Scientist: This site on Alicyclobacillus spermidine synthase mixes acidic side chains, hydrophobic patches and a strand edge with backbone hydrogen bonds to offer. How can a minibinder satisfy such different chemistries at once?

The target sequence is: MHDWIEVIEDGRVRQMRFGKRGGWQGAVDLARPDRPVFPYQRAFRGLVQTRPQLSSFLSIGVGAGTSLYHVRKAHPNYQLHGVEIDETVLGLAIEYFQAPTHKEADYWVGDGFAFVRSEMAEIYDLIFVDAYLKTRIYQPALATEVWDWLRAVLQPSGIIVYNIIASHYRAGQLRAFVRAGAERFASIVDLPVGVPWTSQNRLLIASDKLNLAGELKEALLCTDAAFVERSLWRARLRDLRGAVL

The starting binder is: MAADFFAGGSPPEPAVTDPDGIEQQTRRVAPDPDRPDEPQVLLTLRDRARPGRIVFVVAPAADIDEYLAEYRAER

Computed backbone of the complex, before any changes:
């Protein structure tokens, strides 16, 4: 019964995991720190590049701090908030990975879904939900109320980006969660990431902006991501309002 | 609002290299909030037989000897 958290640097890549046999939870390429190692993080970075000058960002789940790093890099005037359930993960993220310092961002240790229901939360232009840490991840039990909680702290034209690992949910549960989002937001967009046979991640994107899917199909092509990756994002992005029902 | 994880710990102890070329350094860090009475350390390991590989592990102080035994066994 080993509770340790490992950070392993081998050549140019530094990675974090729980125990020696846990899956890799965060990574940075030290030779290319501006290119996220994981495909869903590269997609999020591309999405951030499509956003106008916003002012506030919340990350639910910090991990290695990759989302916060790229929001700060693209939008230096953003207020940055991060909530991480594991204090050791947060400390390692700041010291050994890409999380902005305590001078550059405000952090809380705890349940991010409790945080957004608390008086500590502010109102955000961009919310990223990336709460998948192995033994210490609190996930809402497919509660459709999560959309209500997130909407309550979202600016009127704000955007929620939810990292979904589809294999963690039954198909009916995910469909119900998507349906609940579509009932609440003008746009609900699906962006499968990575190649279909190697990744089950997708970004589920919700907003009161109209036609966000059409906007993103064009805007993502204008990012600085690799041509093949940008082309796959455009080809796989789906407007779920029309497809779900 | 979260405090700096390393601000509550002691400075790192001096690094020690054993005869097998394994360098180790320890630093006390904040305990796991769920186990506040169990001290935690950050152990940094470098092995001259595997240049370019660095391991940082955060673990309860009581578990460090076991971690080191597993680390040495992987050589």
């Amino acid at each position: 019964m080993h509770d340790w958290i490992e950070v392993i640097e081998d050549g140019r890549v530094r990675q974090m995991r729980f125990g020696k046999r846990g899956g890799w939870q965060g990574a940075v390429d030290l030779a290319r720190p501006d290119r996220p190692v994981f495909p869903y993080q590269r997609a999020f970075r591309g999405l951030v590049q499509t956003r106008p000058q916003l002012s506030s960002f919340l990350s639910i789940g910090v991990g290695a701090g990759t989302s916060l790093y790229h929001v700060r890099k693209a939008h230096p005037n953003y207020q940055l908030h991060g909530v991480e359930i594991d204090e050791t993960v947060l400390g390692l993220a700041i010291e050994y990975f890409q999380a902005p310092t305590h001078k550059e961002a405000d952090y809380w240790v705890g349940d991010g879904f409790a945080f957004v229901r608390s008086e500590m939360a502010e109102i955000y232009d961009l919310i990223f939900v990336d709460a998948y840490l192995k033994t210490r991840i609190y996930q809402p039990a497919l509660a459709t109320e999560v959309w209500d909680w997130l909407r309550a702290v979202l600016q009127p034209s704000g955007i929620i980006v939810y990292n979904i690992i589809a294999s963690h949910y039954r198909a009916g549960q995910l469909r119900a969660f998507v349906r609940a989002g579509a009932e609440r937001f003008a746009s609900i967009v699906d962006l499968p990431v990575g190649v279909p046979w190697t990744s089950q991640n997708r970004l589920l994107i919700a907003s009161d902006k109209l036609n966000l899917a059409g906007e993103l199909k064009e805007a993502l092509l204008c990012t600085d991501a690799a041509f093949v990756e940008r082309s796959l994002w455009r080809a796989r992005l789906r407007d779920l309002r029309g497809a779900v029902l | 609002m979260a405090a700096d994880f390393f601000a509550g710990g002691s400075p790192p102890e001096p690094a020690v290299t054993d005869p097998d070329g394994i360098e180790q350094q320890t630093r006390r860090v904040a305990p796991d909030p769920d186990r506040p009475d169990e001290p935690q350390v950050l152990l940094t390991l470098r092995d001259r037989a595997r240049p370019g590989r660095i391991v940082f592990v955060v673990a309860p102080a009581a578990d460090i000897d076991e971690y080191l035994a597993e680390y040495r066994a992987e050589r």

Colleague: The structures and outcomes here all come from computation, so measurements could tell a different story. At the start, the binder's fourth strand pairs with the target's backbone at I5, V7 and E9. Its N-terminal loop lies against the target helix around T88 and E95, and its own helix covers target W4 and K20.

Scientist: What happens with P33R in a binder loop and E74V in its helix?

Colleague: Predicted binding is about the same. Arginine keeps the proline's contact with target E87 and adds a salt bridge to it. Valine gives up the salt bridge to target K20, and binder Y67 also leaves that lysine. The gain and loss may cancel, and the starting design remains the current lead.

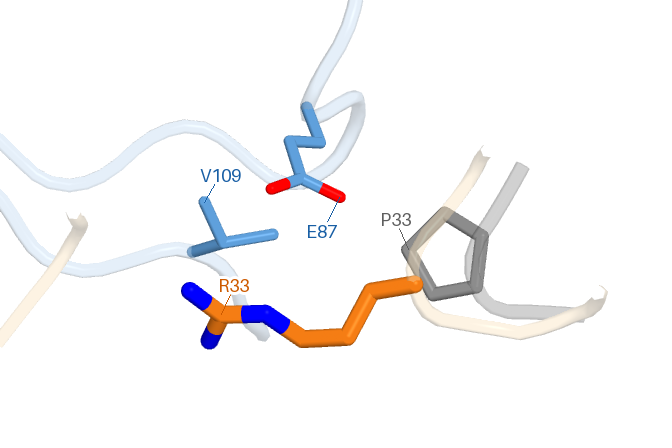
P33R beside target E87 and V109, with the old side chain gray, the new one orange and target residues blue. These views use one predicted model apiece and draw its polar contacts as dashes; a bond that most other predictions lack is treated as absent in the text.

Scientist: What about two loop changes, A2L and R35L?

Colleague: Together they are predicted to weaken binding, so neither is kept. Binder A2 makes a backbone hydrogen bond with target Y107 and nestles against Y107 and W108. Leucine instead meets target E87, L90 and V109, without that bond. R35L removes a salt bridge to target D3. Either loss could be responsible.

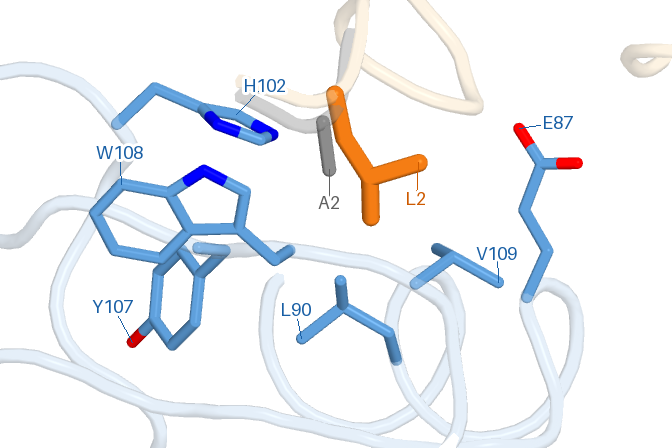
A2L with target E87, L90, Y107, W108 and V109.

Scientist: How do L42N in the third strand and D63Y in the helix fare?

Colleague: They leave predicted binding roughly level. Asparagine stays against target Y96, as leucine does, and adds a hydrogen bond to it. Binder D63 only grazes target W4, while tyrosine rests on target H2. Binder R27 gains polar contacts with target E95 and Y96, but binder E74 loses its salt bridge. The current lead stands.

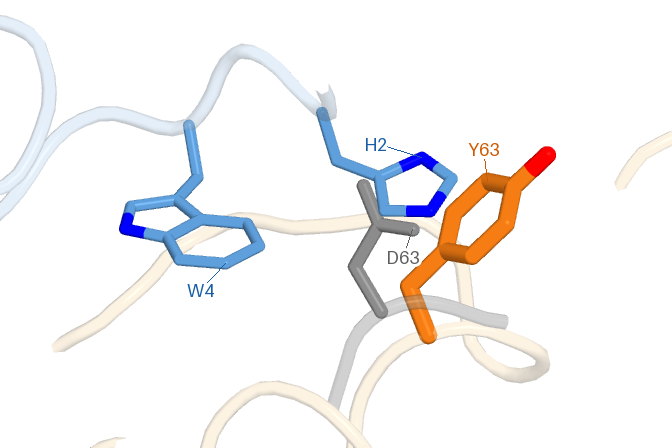
D63Y near target H2 and W4.

Scientist: And V58I, in the fourth strand?

Colleague: Predicted binding is weaker, so valine stays. Both residues bond to the backbone of target I5 and sit against target T88 and L92, so the contacts don't explain it. Perhaps there is little room for an extra carbon.

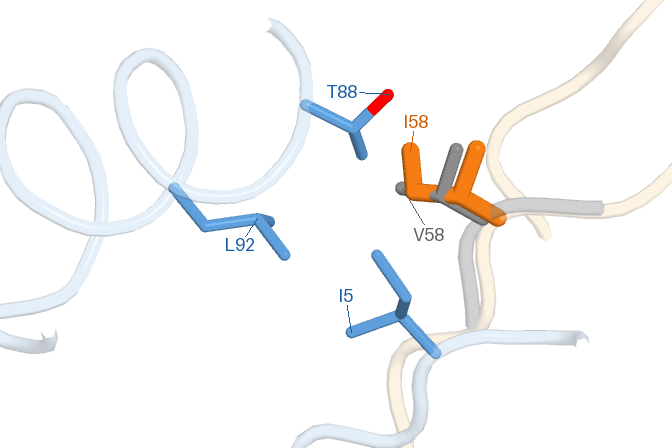
V58I among target I5, T88 and L92.

Scientist: What comes of D32L in a loop with F56Y in the fourth strand?

Colleague: Predicted binding is stronger, and this variant becomes the current lead. Tyrosine preserves phenylalanine's backbone bond to target V7 and its packing against V7 and Y96. Leucine loses the aspartate's salt bridge to target R136 and only brushes target E87 and T88. These contacts offer no clear reason for the gain, and neither change can take the credit alone.

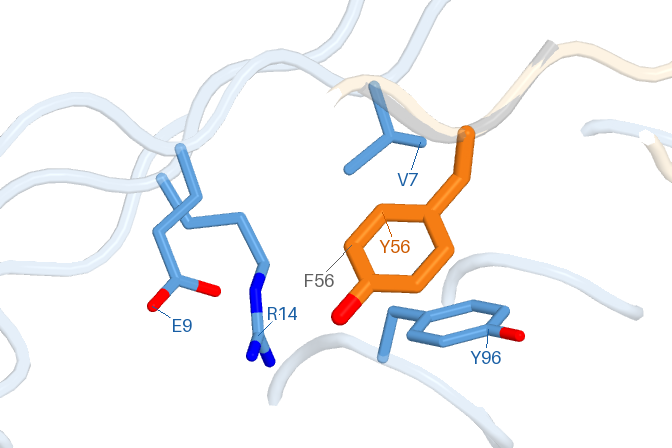
F56Y with target V7, E9, R14 and Y96.

Scientist: Suppose that position changes again, with Y56M?

Colleague: Predicted binding hardly moves, and tyrosine is retained. Methionine keeps the same backbone bond and the same partners, target V7 and Y96. That suggests a sizeable hydrophobic side chain serves here, with or without a ring.

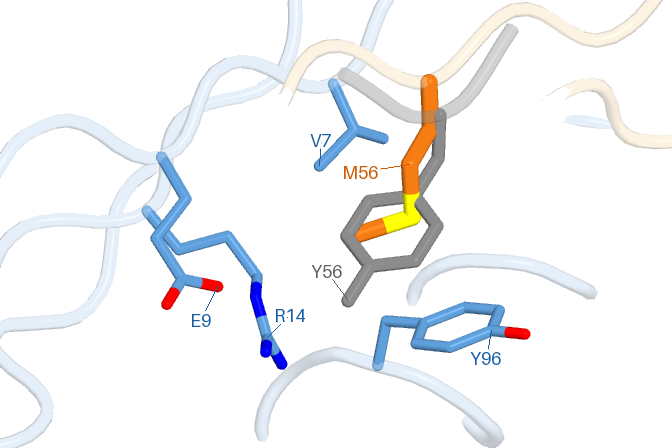
Y56M with target V7, E9, R14 and Y96.

Scientist: Further along that strand, what does A59L do?

Colleague: It is predicted to strengthen binding and joins the current lead. Alanine already touches target W4, but leucine probably covers more of the broad indole ring, shielding it from water. Binder D63 also gains a hydrogen bond to W4, and binder R53 now reaches target I8.

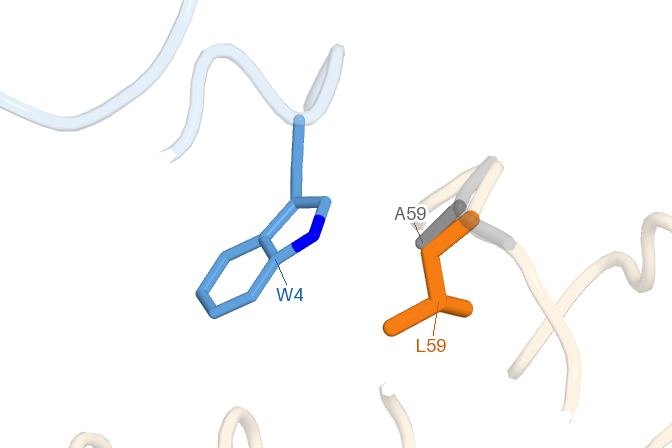
A59L next to target W4.

Scientist: How about Q40R, in the third strand?

Colleague: With arginine, predicted binding is stronger, so it is carried forward too. Glutamine has no lasting contact with the target, whereas arginine forms a salt bridge with target E87 and a hydrogen bond to T88. Its length and positive charge seem suited to this acidic end of the target helix. Binder R35 also regains its salt bridge to target D3.

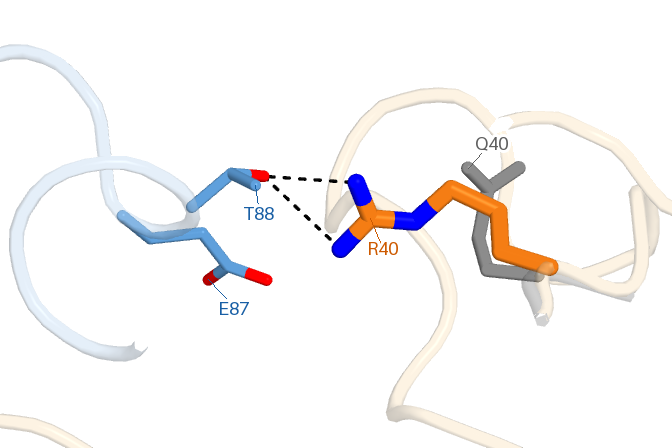
Q40R beside target E87 and T88.

Scientist: What is the effect of E66S in the binder's helix?

Colleague: There is little difference in predicted binding, and glutamate stays. Serine loses the hydrogen bond to target H2 but still touches target W4, so that bond appears dispensable.

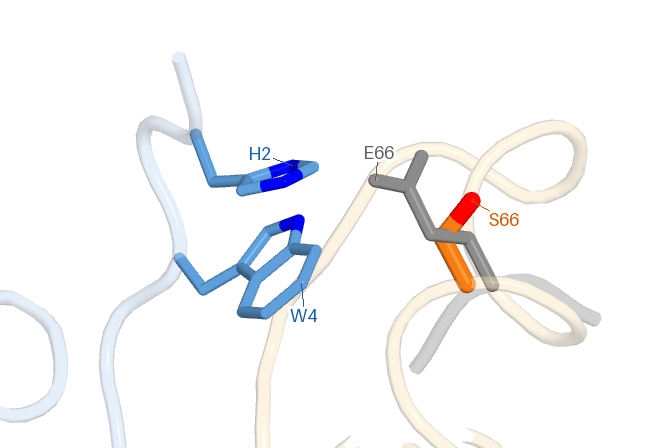
E66S near target H2 and W4.

Scientist: And R40W, back in the third strand?

Colleague: That change is predicted to weaken binding and is dropped. Tryptophan loses both bonds to target E87 and T88 and finds no stable partner instead. The bridge from binder R35 to target D3 goes too. Bulk alone apparently cannot replace a flexible, charged hydrogen-bond donor.

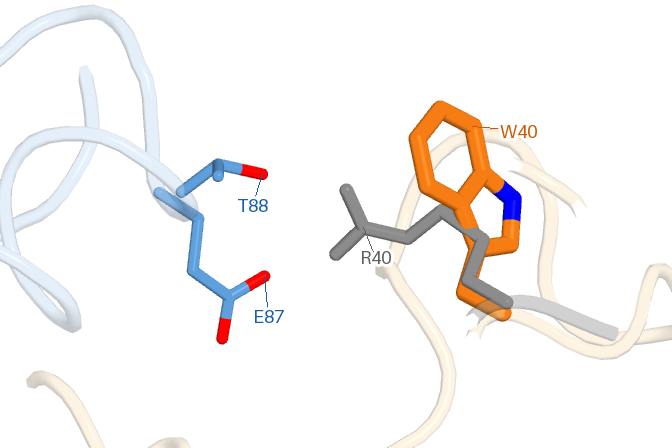
R40W beside target E87 and T88.

Scientist: What does the helix variant E66T give?

Colleague: Predicted binding is essentially unchanged, so the current lead holds. Like serine, threonine keeps contact with target W4 without glutamate's bond to target H2. A negative charge seems unnecessary at this position.

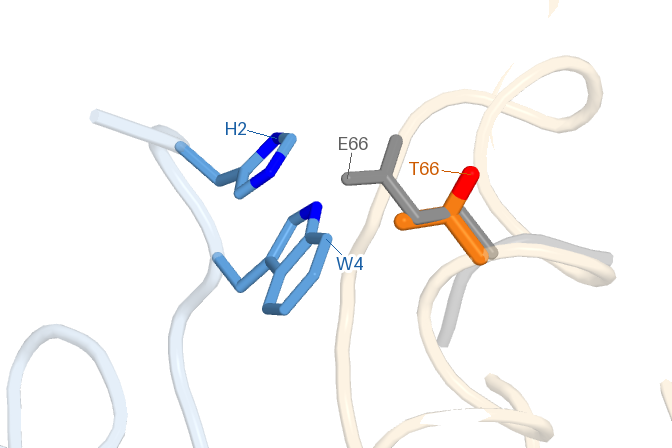
E66T near target H2 and W4.

Scientist: How do M1N at the N-terminus and E70H in the helix behave together?

Colleague: They make no clear difference to predicted binding and are not adopted. Methionine lies against target D106 and W108, and asparagine trades that packing for hydrogen bonds to the backbone of target Y107. Histidine keeps the glutamate's contact with target W4 but loses K20. The effects could be small, or could offset each other.

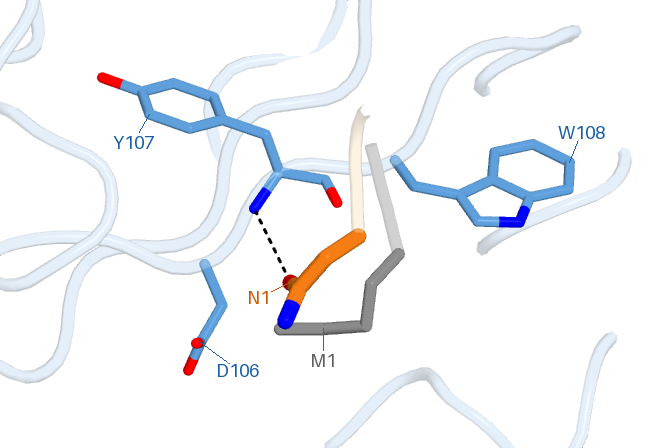
M1N with target D106, Y107 and W108.

Scientist: What does L42N do by itself?

Colleague: Predicted binding stays much the same, and leucine remains. Asparagine again touches target Y96 and hydrogen bonds to it. The new bond may only repay the cost of taking an amide out of water.

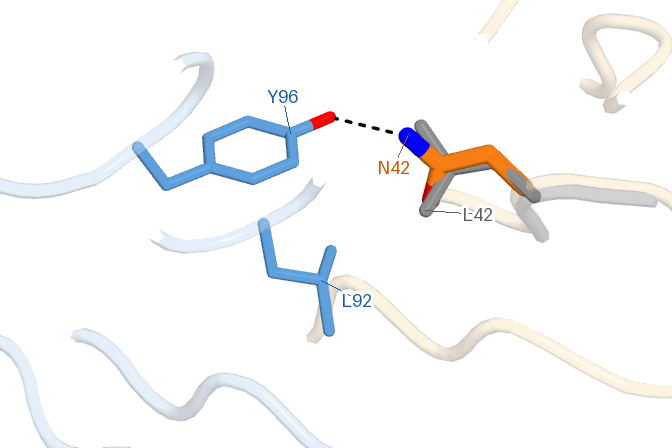
L42N near target L92 and Y96.

Scientist: And the loop change P33E?

Colleague: It is about neutral for predicted binding, so proline stays. Where proline leans on target E87, the new residue hydrogen bonds to it through the backbone, while also bringing two negative charges close. Attraction and repulsion may balance.

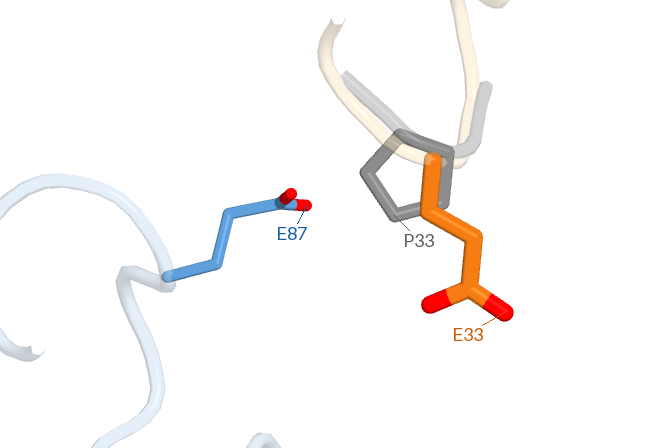
P33E next to target E87.

Scientist: What about P33A with P60Q, in the fourth strand?

Colleague: Predicted binding is again similar, and neither is kept. Alanine makes the backbone bond to target E87 without the like charge. Binder P60 only skims target W4, and glutamine makes no persistent contact. Binder D63 loses its bond to W4. Position 33 looks tolerant, though accompanying changes could mask the effects of alanine and arginine.

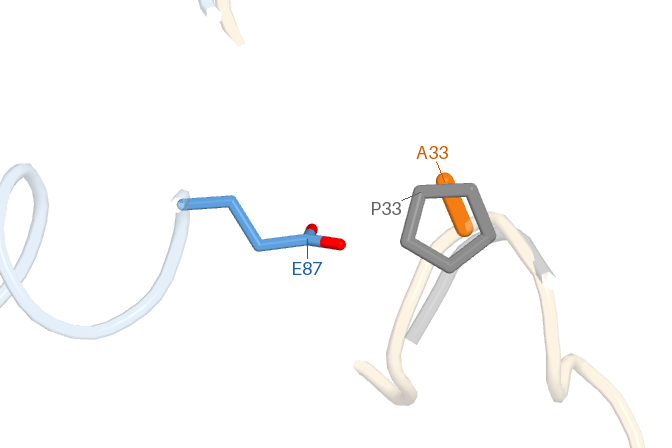
P33A next to target E87.

Scientist: Which design comes out best overall?

Colleague: The one carrying D32L, Q40R, F56Y and A59L, whose predicted binding is far stronger than the starting design's, with a confidently modelled interface.

Its sequence is: MAADFFAGGSPPEPAVTDPDGIEQQTRRVAPLPDRPDEPRVLLTLRDRARPGRIVYVVLPAADIDEYLAEYRAER

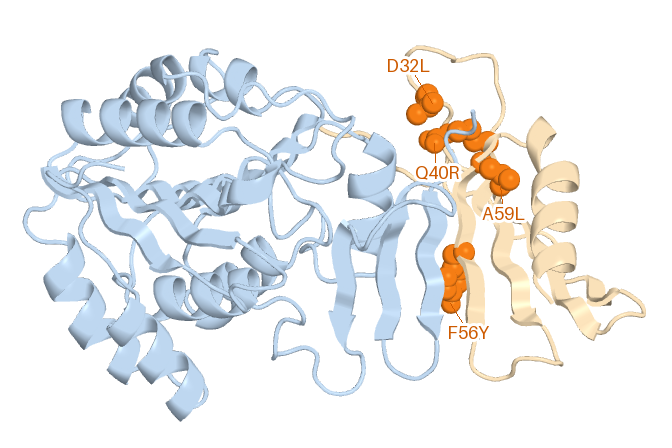
The whole final complex, with the target pale blue, the binder pale orange and side chains that differ from the start as orange spheres.

Scientist: So what does this target want from a binder?

Colleague: The predictions favor a paired strand, with binder positions 54, 56 and 58 bonded to the backbone of target E9, V7 and I5. Along it, they favor a sizeable hydrophobic residue at 56, valine over isoleucine at 58, and leucine over alanine at 59 against target W4, which the binder's helix also surrounds. At binder position 40 they favor arginine, reaching target E87 and T88.

Binder positions 33, 42 and 66 accept the alternatives tried, with no clear reward for extra polar bonds. The predictions argue against extra bulk at 58, tryptophan at 40, and the combination of leucines at 2 and 35, which costs the backbone bond to target Y107 and the salt bridge to target D3.